# Designing a minibinder for a bacterial heme-binding protein

A leucine on a helix of the target, a bacterial heme-binding protein, offers a binder both a greasy side chain to lean on and a backbone to hydrogen-bond with. Elsewhere in the site are valines, serines and several charged residues.

Target sequence: MKTKQVITLDDAKRVAAAARAEAAGNHWDVVIAIVDEGGHLKYFEREDAMIGSIEVAIAKAKSALLFRRPSKLWEDKVVAGNSGCLSMPGVLATEGGLPLIIGDDVVGAIGVSGVKSSEDGQVAAAGAKAL

Starting minibinder, 65 residues: SGFPGFRTYQEFLAFFLENVDSITDREMAEILRRSPADREFFRQLARQQPVFARRWRELLRRIRQ

Structure prediction before any mutation:
């Protein structure tokens, strides 16, 4: 058997607070979603971001967890002309999802949606740094 | 919209993936109403990325109005 670290609600709150601060500093209305190591929702908040951003933020987080990669990876492939990844189960091909990493362990993921995808990514990165 | 339409699915994807959450359903519906090709591009995207299927159905409803 192996021992693993798991993200706590307090960890998720700290990550979310940093992401929220970045969004607020830019006057961006976003959805922030954090999933645990199993891909289950651990934390959710939404200011006045449109309802369509809810499922996208969660999907970005799940994609980043599932593939242990930023969701930007898939966006970059599509923009470069390789859209085949859009058919892979669990891929969300728009920036804003990042794995939450401690050492070699992916302990969760953050997903952000509500503004341009690059801006979603900026908010997600600010959150991830606070882990 | 003011958009002349996208020449390829690839051009549409690059635009949509960058702007997916900053463009409202009203604004997107206007783009799609003026460009049958862009409607087909969005339909193809929604088939490949199920998270956008609900938005596609809503956009179709708005275009018909």
């Amino acid at each position: 058997m192996k021992t693993k670290q798991v993200i706590t609600l307090d960890d998720a709150k700290r990550v979310a607070a940093a992401a929220r601060a970045e969004a607020a500093g830019n006057h961006w209305d976003v959805v922030i979603a954090i999933v645990d190591e199993g891909g289950h929702l651990k934390y959710f908040e939404r200011e006045d971001a449109m309802i369509g951003s809810i499922e996208v933020a969660i999907a970005k987080a799940k994609s980043a967890l599932l593939f242990r990669r930023p969701s930007k990876l898939w966006e970059d492939k599509v923009v470069a002309g390789n859209s085949g990844c859009l058919s892979m189960p669990g891929v969300l091909a728009t920036e804003g999802g990042l794995p939450l990493i401690i050492g070699d362990d992916v302990v969760g993921a953050i997903g952000v949606s509500g503004v341009k995808s690059s801006e979603d990514g900026q908010v997600a990165a600010a959150g991830a740094k606070a882990l | 919209s003011g958009f002349p339409g996208f020449r390829t699915y690839q051009e549409f994807l690059a635009f949509f993936l960058e702007n997916v959450d900053s463009i409202t359903d009203r604004e997107m519906a206007e783009i799609l109403r003026r460009s049958p090709a862009d409607r087909e591009f969005f339909r193809q995207l929604a088939r490949q990325q199920p998270v956008f299927a609900r938005r596609w159905r809503e956009l179709l409803r708005r275009i018909r109005q």

All structures and outcomes here come from model predictions, and none from experiment. Each variant makes substitutions in the binder and is compared with the working design, the best one so far.

## 1. Gln10Met

What does Gln10Met do in helix 1? It reduces predicted binding. Glutamine hydrogen-bonds to the backbone of target Val78 and Val79 and rests against Val79. The variant cannot be placed reliably, perhaps because methionine cannot replace those bonds.

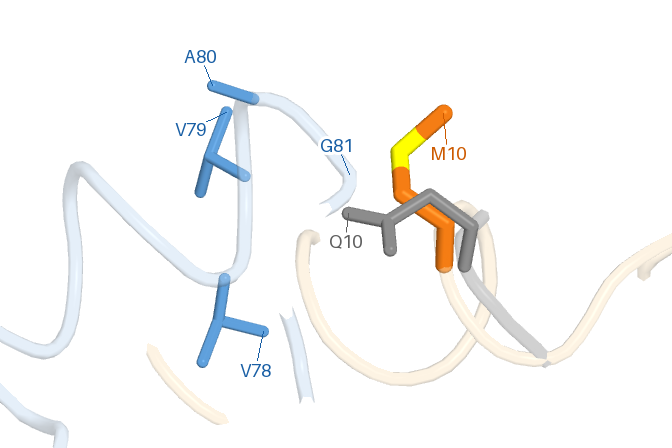
Gln10Met overlaid on the earlier pose, with the old side chain gray, the new one orange and target residues Val78 to Gly81 blue. These views use one predicted model apiece and draw its polar contacts as dashes; some don't hold up in repeat predictions, and the text doesn't count them.

## 2. Asp21Ser

How does Asp21Ser, further along helix 1, fare? It outperforms in silico and becomes the working design. Aspartate forms a salt bridge with target Lys60 and hydrogen bonds with Ser113 and Gly114, but lies near the target's negative Asp120. Serine hydrogen-bonds to target Ser53 and Ser113 and still nestles against Gly114. Relief from repulsion plausibly outweighs the lost salt bridge.

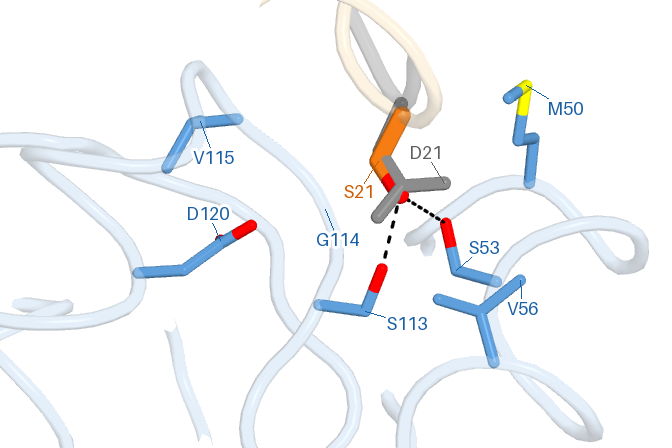
Asp21Ser among target residues including Ser53, Ser113, Gly114 and Asp120.

## 3. Ile23Phe + Gln48Tyr

What follows from Ile23Phe + Gln48Tyr? The variant is a poorer predicted binder. Loop position 23 only grazes target Met50 either way, while Tyr48 in helix 3 keeps target Leu86 and adds Ser87. Helix 1 contacts also shift, with binder Leu13 losing target Leu86. Neither substitution can be blamed alone.

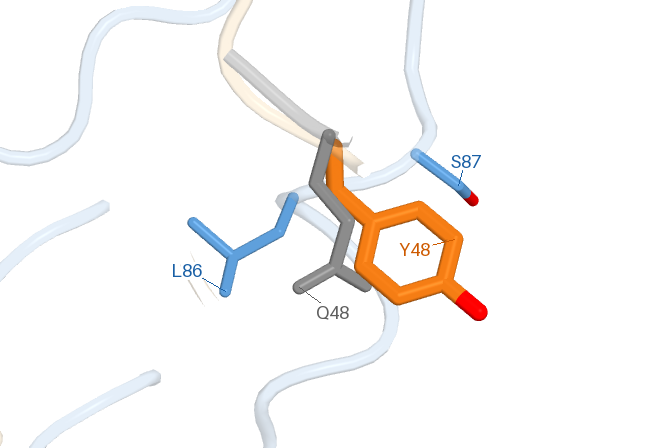
Gln48Tyr beside target Leu86 and Ser87.

## 4. Leu13Met + Leu45Tyr

How does Leu13Met + Leu45Tyr compare? It underperforms badly in silico. Binder Leu13 sits against target Val78 and Leu86, and Leu45 in helix 3 brushes that same leucine. No dependable complex emerges, and either replacement might disturb this hydrophobic fit.

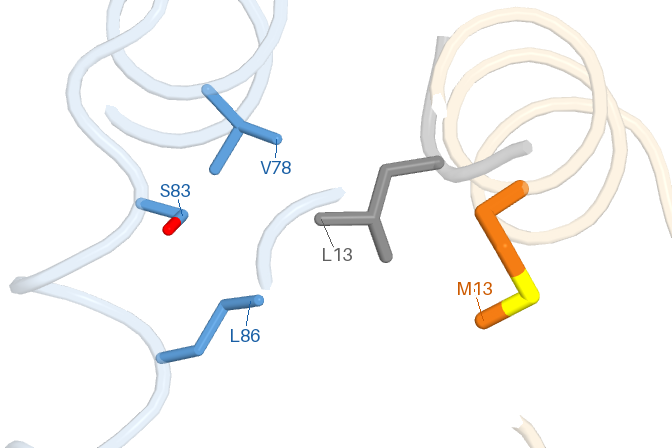
Leu13Met overlaid on the earlier pose near target Val78, Ser83 and Leu86.

## 5. Glu18Gln

What happens when Glu18Gln removes a charge from helix 1? Predicted binding improves, and the substitution is kept. Both residues share a backbone hydrogen bond with target Ser117, but glutamine also lies against target Glu75, and binder Val20 gains target Val56. A neutral amide probably suits the acidic neighbor better.

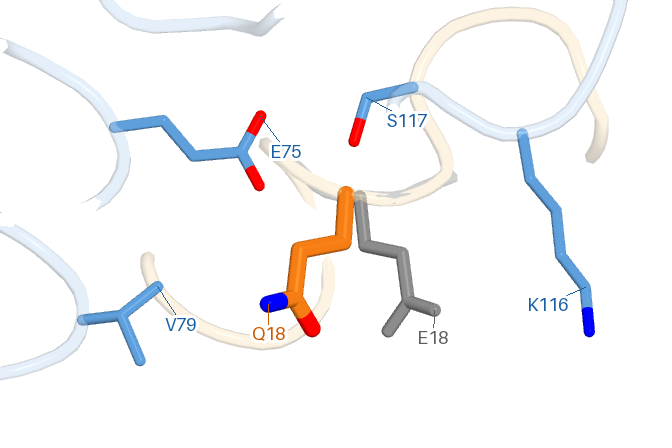
Glu18Gln with target Glu75, Val79, Lys116 and Ser117.

## 6. Val20Phe + Ser21Asp

Does Val20Phe + Ser21Asp help or hurt? The predicted effect is negative. Binder Val20 touches target Val56 and Thr94, whereas phenylalanine keeps only Val56. Aspartate adds contacts but returns a negative charge to the vicinity of target Asp120. Either change could be responsible.

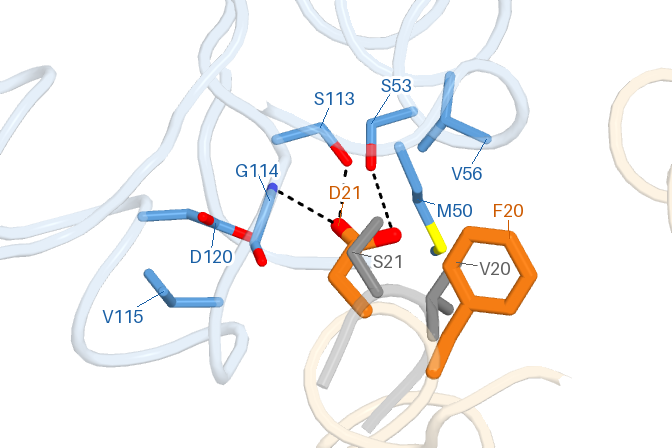
Val20Phe + Ser21Asp near target Val56, Ser113 and Asp120.

## 7. Ala14Tyr

What comes of Ala14Tyr in helix 1? By the model, the variant is far less likely to bind. Alanine just reaches target Val79, and with tyrosine the binder's placement becomes uncertain. There may be no room for a ring.

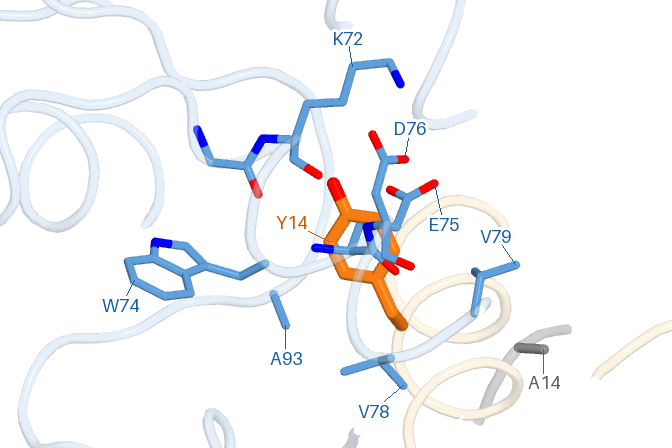
Ala14Tyr overlaid on the earlier pose near target Trp74, Glu75, Val78 and Val79.

## 8. Leu13Ile

How does the isomer swap Leu13Ile turn out? Predicted binding is sharply reduced. Leucine spans target Val78 and Leu86, while the isoleucine variant finds no convincing position. Branching closer to the backbone may spoil that fit or weaken the helix.

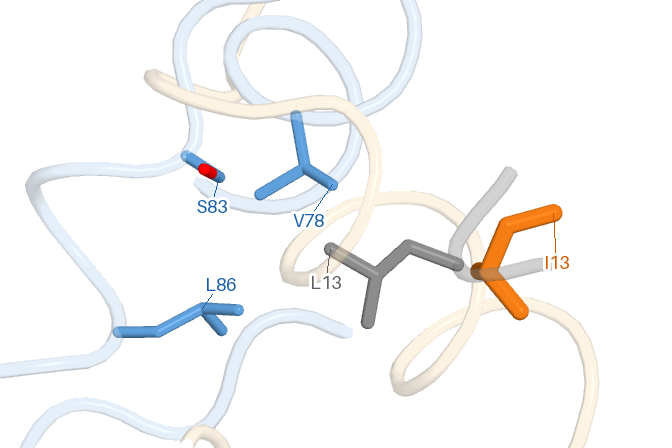
Leu13Ile overlaid on the earlier pose beside target Val78, Ser83 and Leu86.

## 9. Thr24Met

What does Thr24Met do in the loop after helix 1? It makes a much poorer predicted binder. Threonine only skims target Met50, yet the variant has no trustworthy docked structure. The contacts do not explain this.

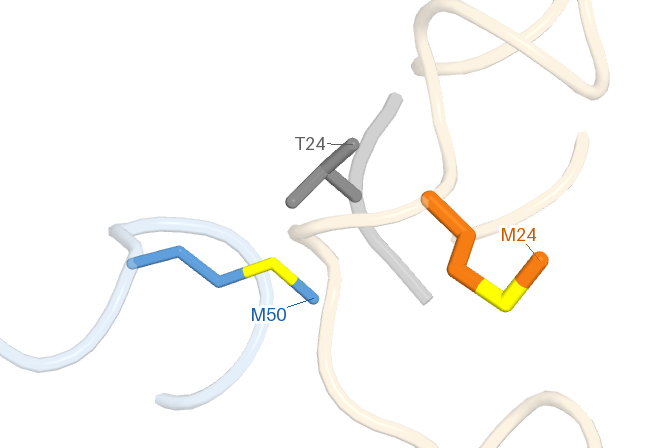
Thr24Met overlaid on the earlier pose near target Met50.

## 10. Ser21Asp

How does Ser21Asp fare alone? It underperforms in silico. Aspartate regains the salt bridge to target Lys60 but gives up serine's hydrogen bond to target Ser53, and binder Val20 loses target Val56 and Thr94. Every aspartate modelled here lies near target Asp120, which supports repulsion as a cause.

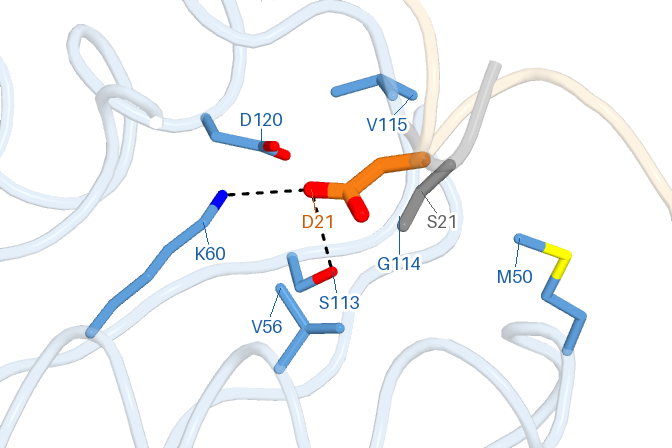
Ser21Asp with target Lys60, Ser113, Gly114 and Asp120.

## 11. Ile23Glu

What if Ile23Glu puts a charge in the binder's loop? The predicted effect is strongly negative. Isoleucine has only glancing contact with target Met50, and the variant cannot be positioned with confidence. So slight a contact leaves the cause unclear.

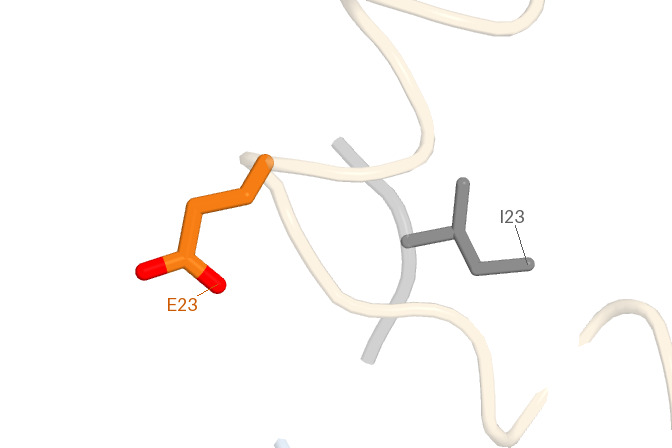
Ile23Glu overlaid on the earlier pose, with no target residue near enough to draw.

## 12. Ser22Trp

How does Ser22Trp, at the end of helix 1, compare? The model finds it much less likely to bind. Serine tucks against target Val115 and Lys116. Tryptophan yields no reliable complex, possibly because it is too bulky for that space.

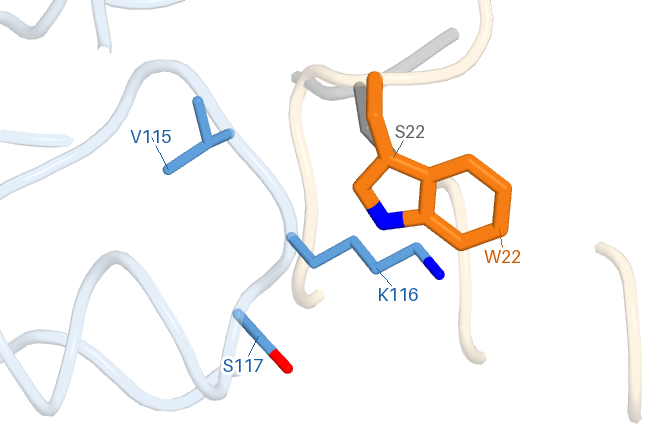
Ser22Trp overlaid on the earlier pose beside target Val115, Lys116 and Ser117.

## 13. Gln10Leu

What is the effect of Gln10Leu? Predicted binding falls steeply. In the working design, glutamine hydrogen-bonds to the backbone of target Val78 and touches Gly81. Leucine, like methionine, leaves the placement unresolved, suggesting that this position needs a polar tip.

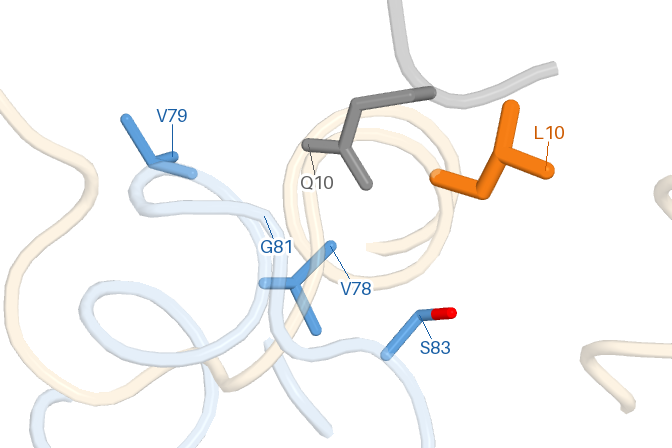
Gln10Leu overlaid on the earlier pose near target Val78, Val79 and Gly81.

## 14. Gln10Glu

And what of Gln10Glu? Predicted binding is essentially unchanged, so glutamine stays. Glutamate loses the hydrogen bond to target Val78 and merely brushes Gly81 and Ser83. That bond therefore seems dispensable, and polarity better explains the results at this position.

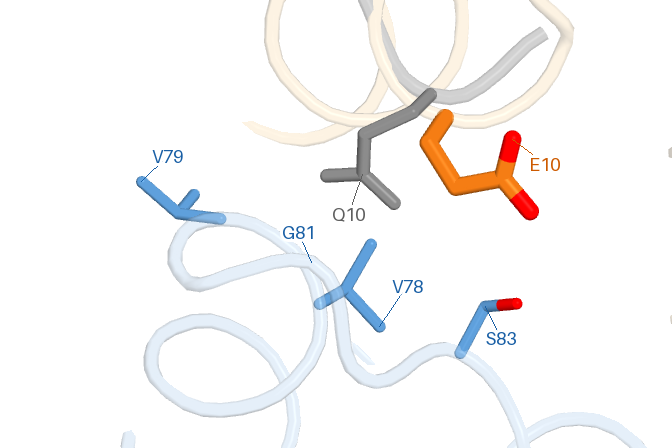
Gln10Glu with target Val78, Val79, Gly81 and Ser83.

## 15. Ser22Ala + Gln48Leu

What does Ser22Ala + Gln48Leu bring? The variant is a better predicted binder, and both substitutions are carried forward. Alanine touches target Val115 and Lys116 more lightly than serine, while Leu48 keeps target Leu86 and adds Ser87. Binder Leu45 now settles against target Leu86, and binder Val51 against target Ala59. Fuller hydrophobic cover of Leu86 may help, but the two substitutions' effects cannot be separated.

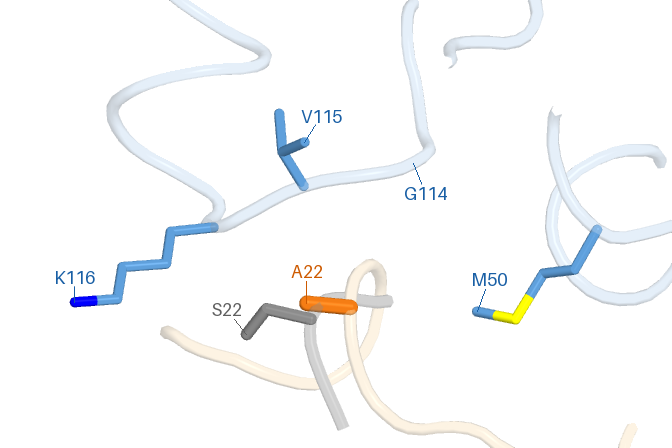
Ser22Ala near target Met50, Gly114, Val115 and Lys116.

## 16. Asp25Phe

How does Asp25Phe in helix 2 perform? It underperforms in silico. Neither side chain holds a consistent contact with the target. Binder Phe52 gains target Val56 and binder Val20 loses target Thr94, but these shifts offer no clear explanation.

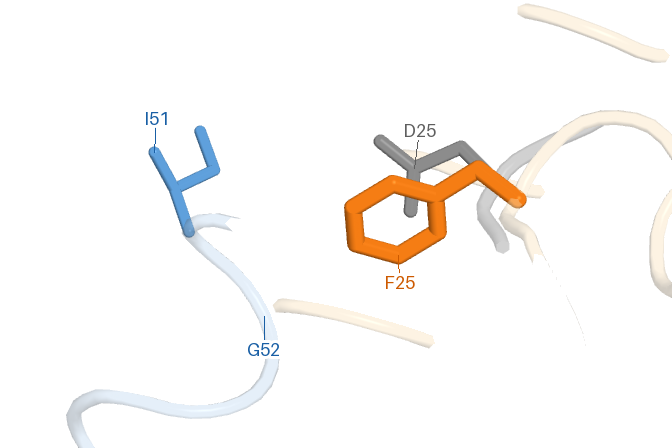
Asp25Phe with target Ile51 and Gly52.

## The resulting design and what the target favors

The overall best is variant 15, carrying Glu18Gln + Asp21Ser + Ser22Ala + Gln48Leu. It is a far better predicted binder than the start, and its interface is modelled with confidence.

Final sequence: SGFPGFRTYQEFLAFFLQNVSAITDREMAEILRRSPADREFFRQLARLQPVFARRWRELLRRIRQ

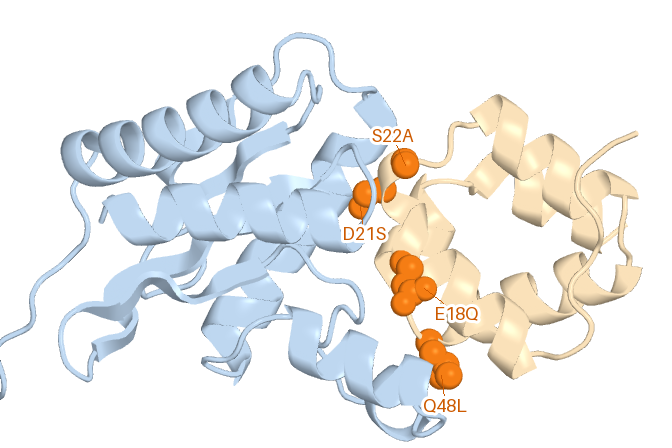
The final complex, with the target pale blue, the binder pale orange and side chains that differ from the start as orange spheres.

The predictions favor leucines around target Val78 and Leu86, supplied by binder positions 13, 17, 45 and 48. Along helix 1 they prefer a polar residue at 10, neutral glutamine at 18 beside target Glu75, serine at 21 bonded to target Ser113, and small side chains at 14 and 22.

Other binder residues support the modelled interface but are never varied. Gln49 hydrogen-bonds to the backbone of target Leu86, Val91 and Ala93. Val51 and Phe52 cover target Val56 and Leu92, and Arg54 pairs with target Glu55.

The predictions argue against a negative charge near target Asp120, greasy residues at binder position 10, isoleucine at 13 and large rings at 14 or 22. They also favor keeping binder Ile23, Thr24 and Asp25, although these make little contact with the target.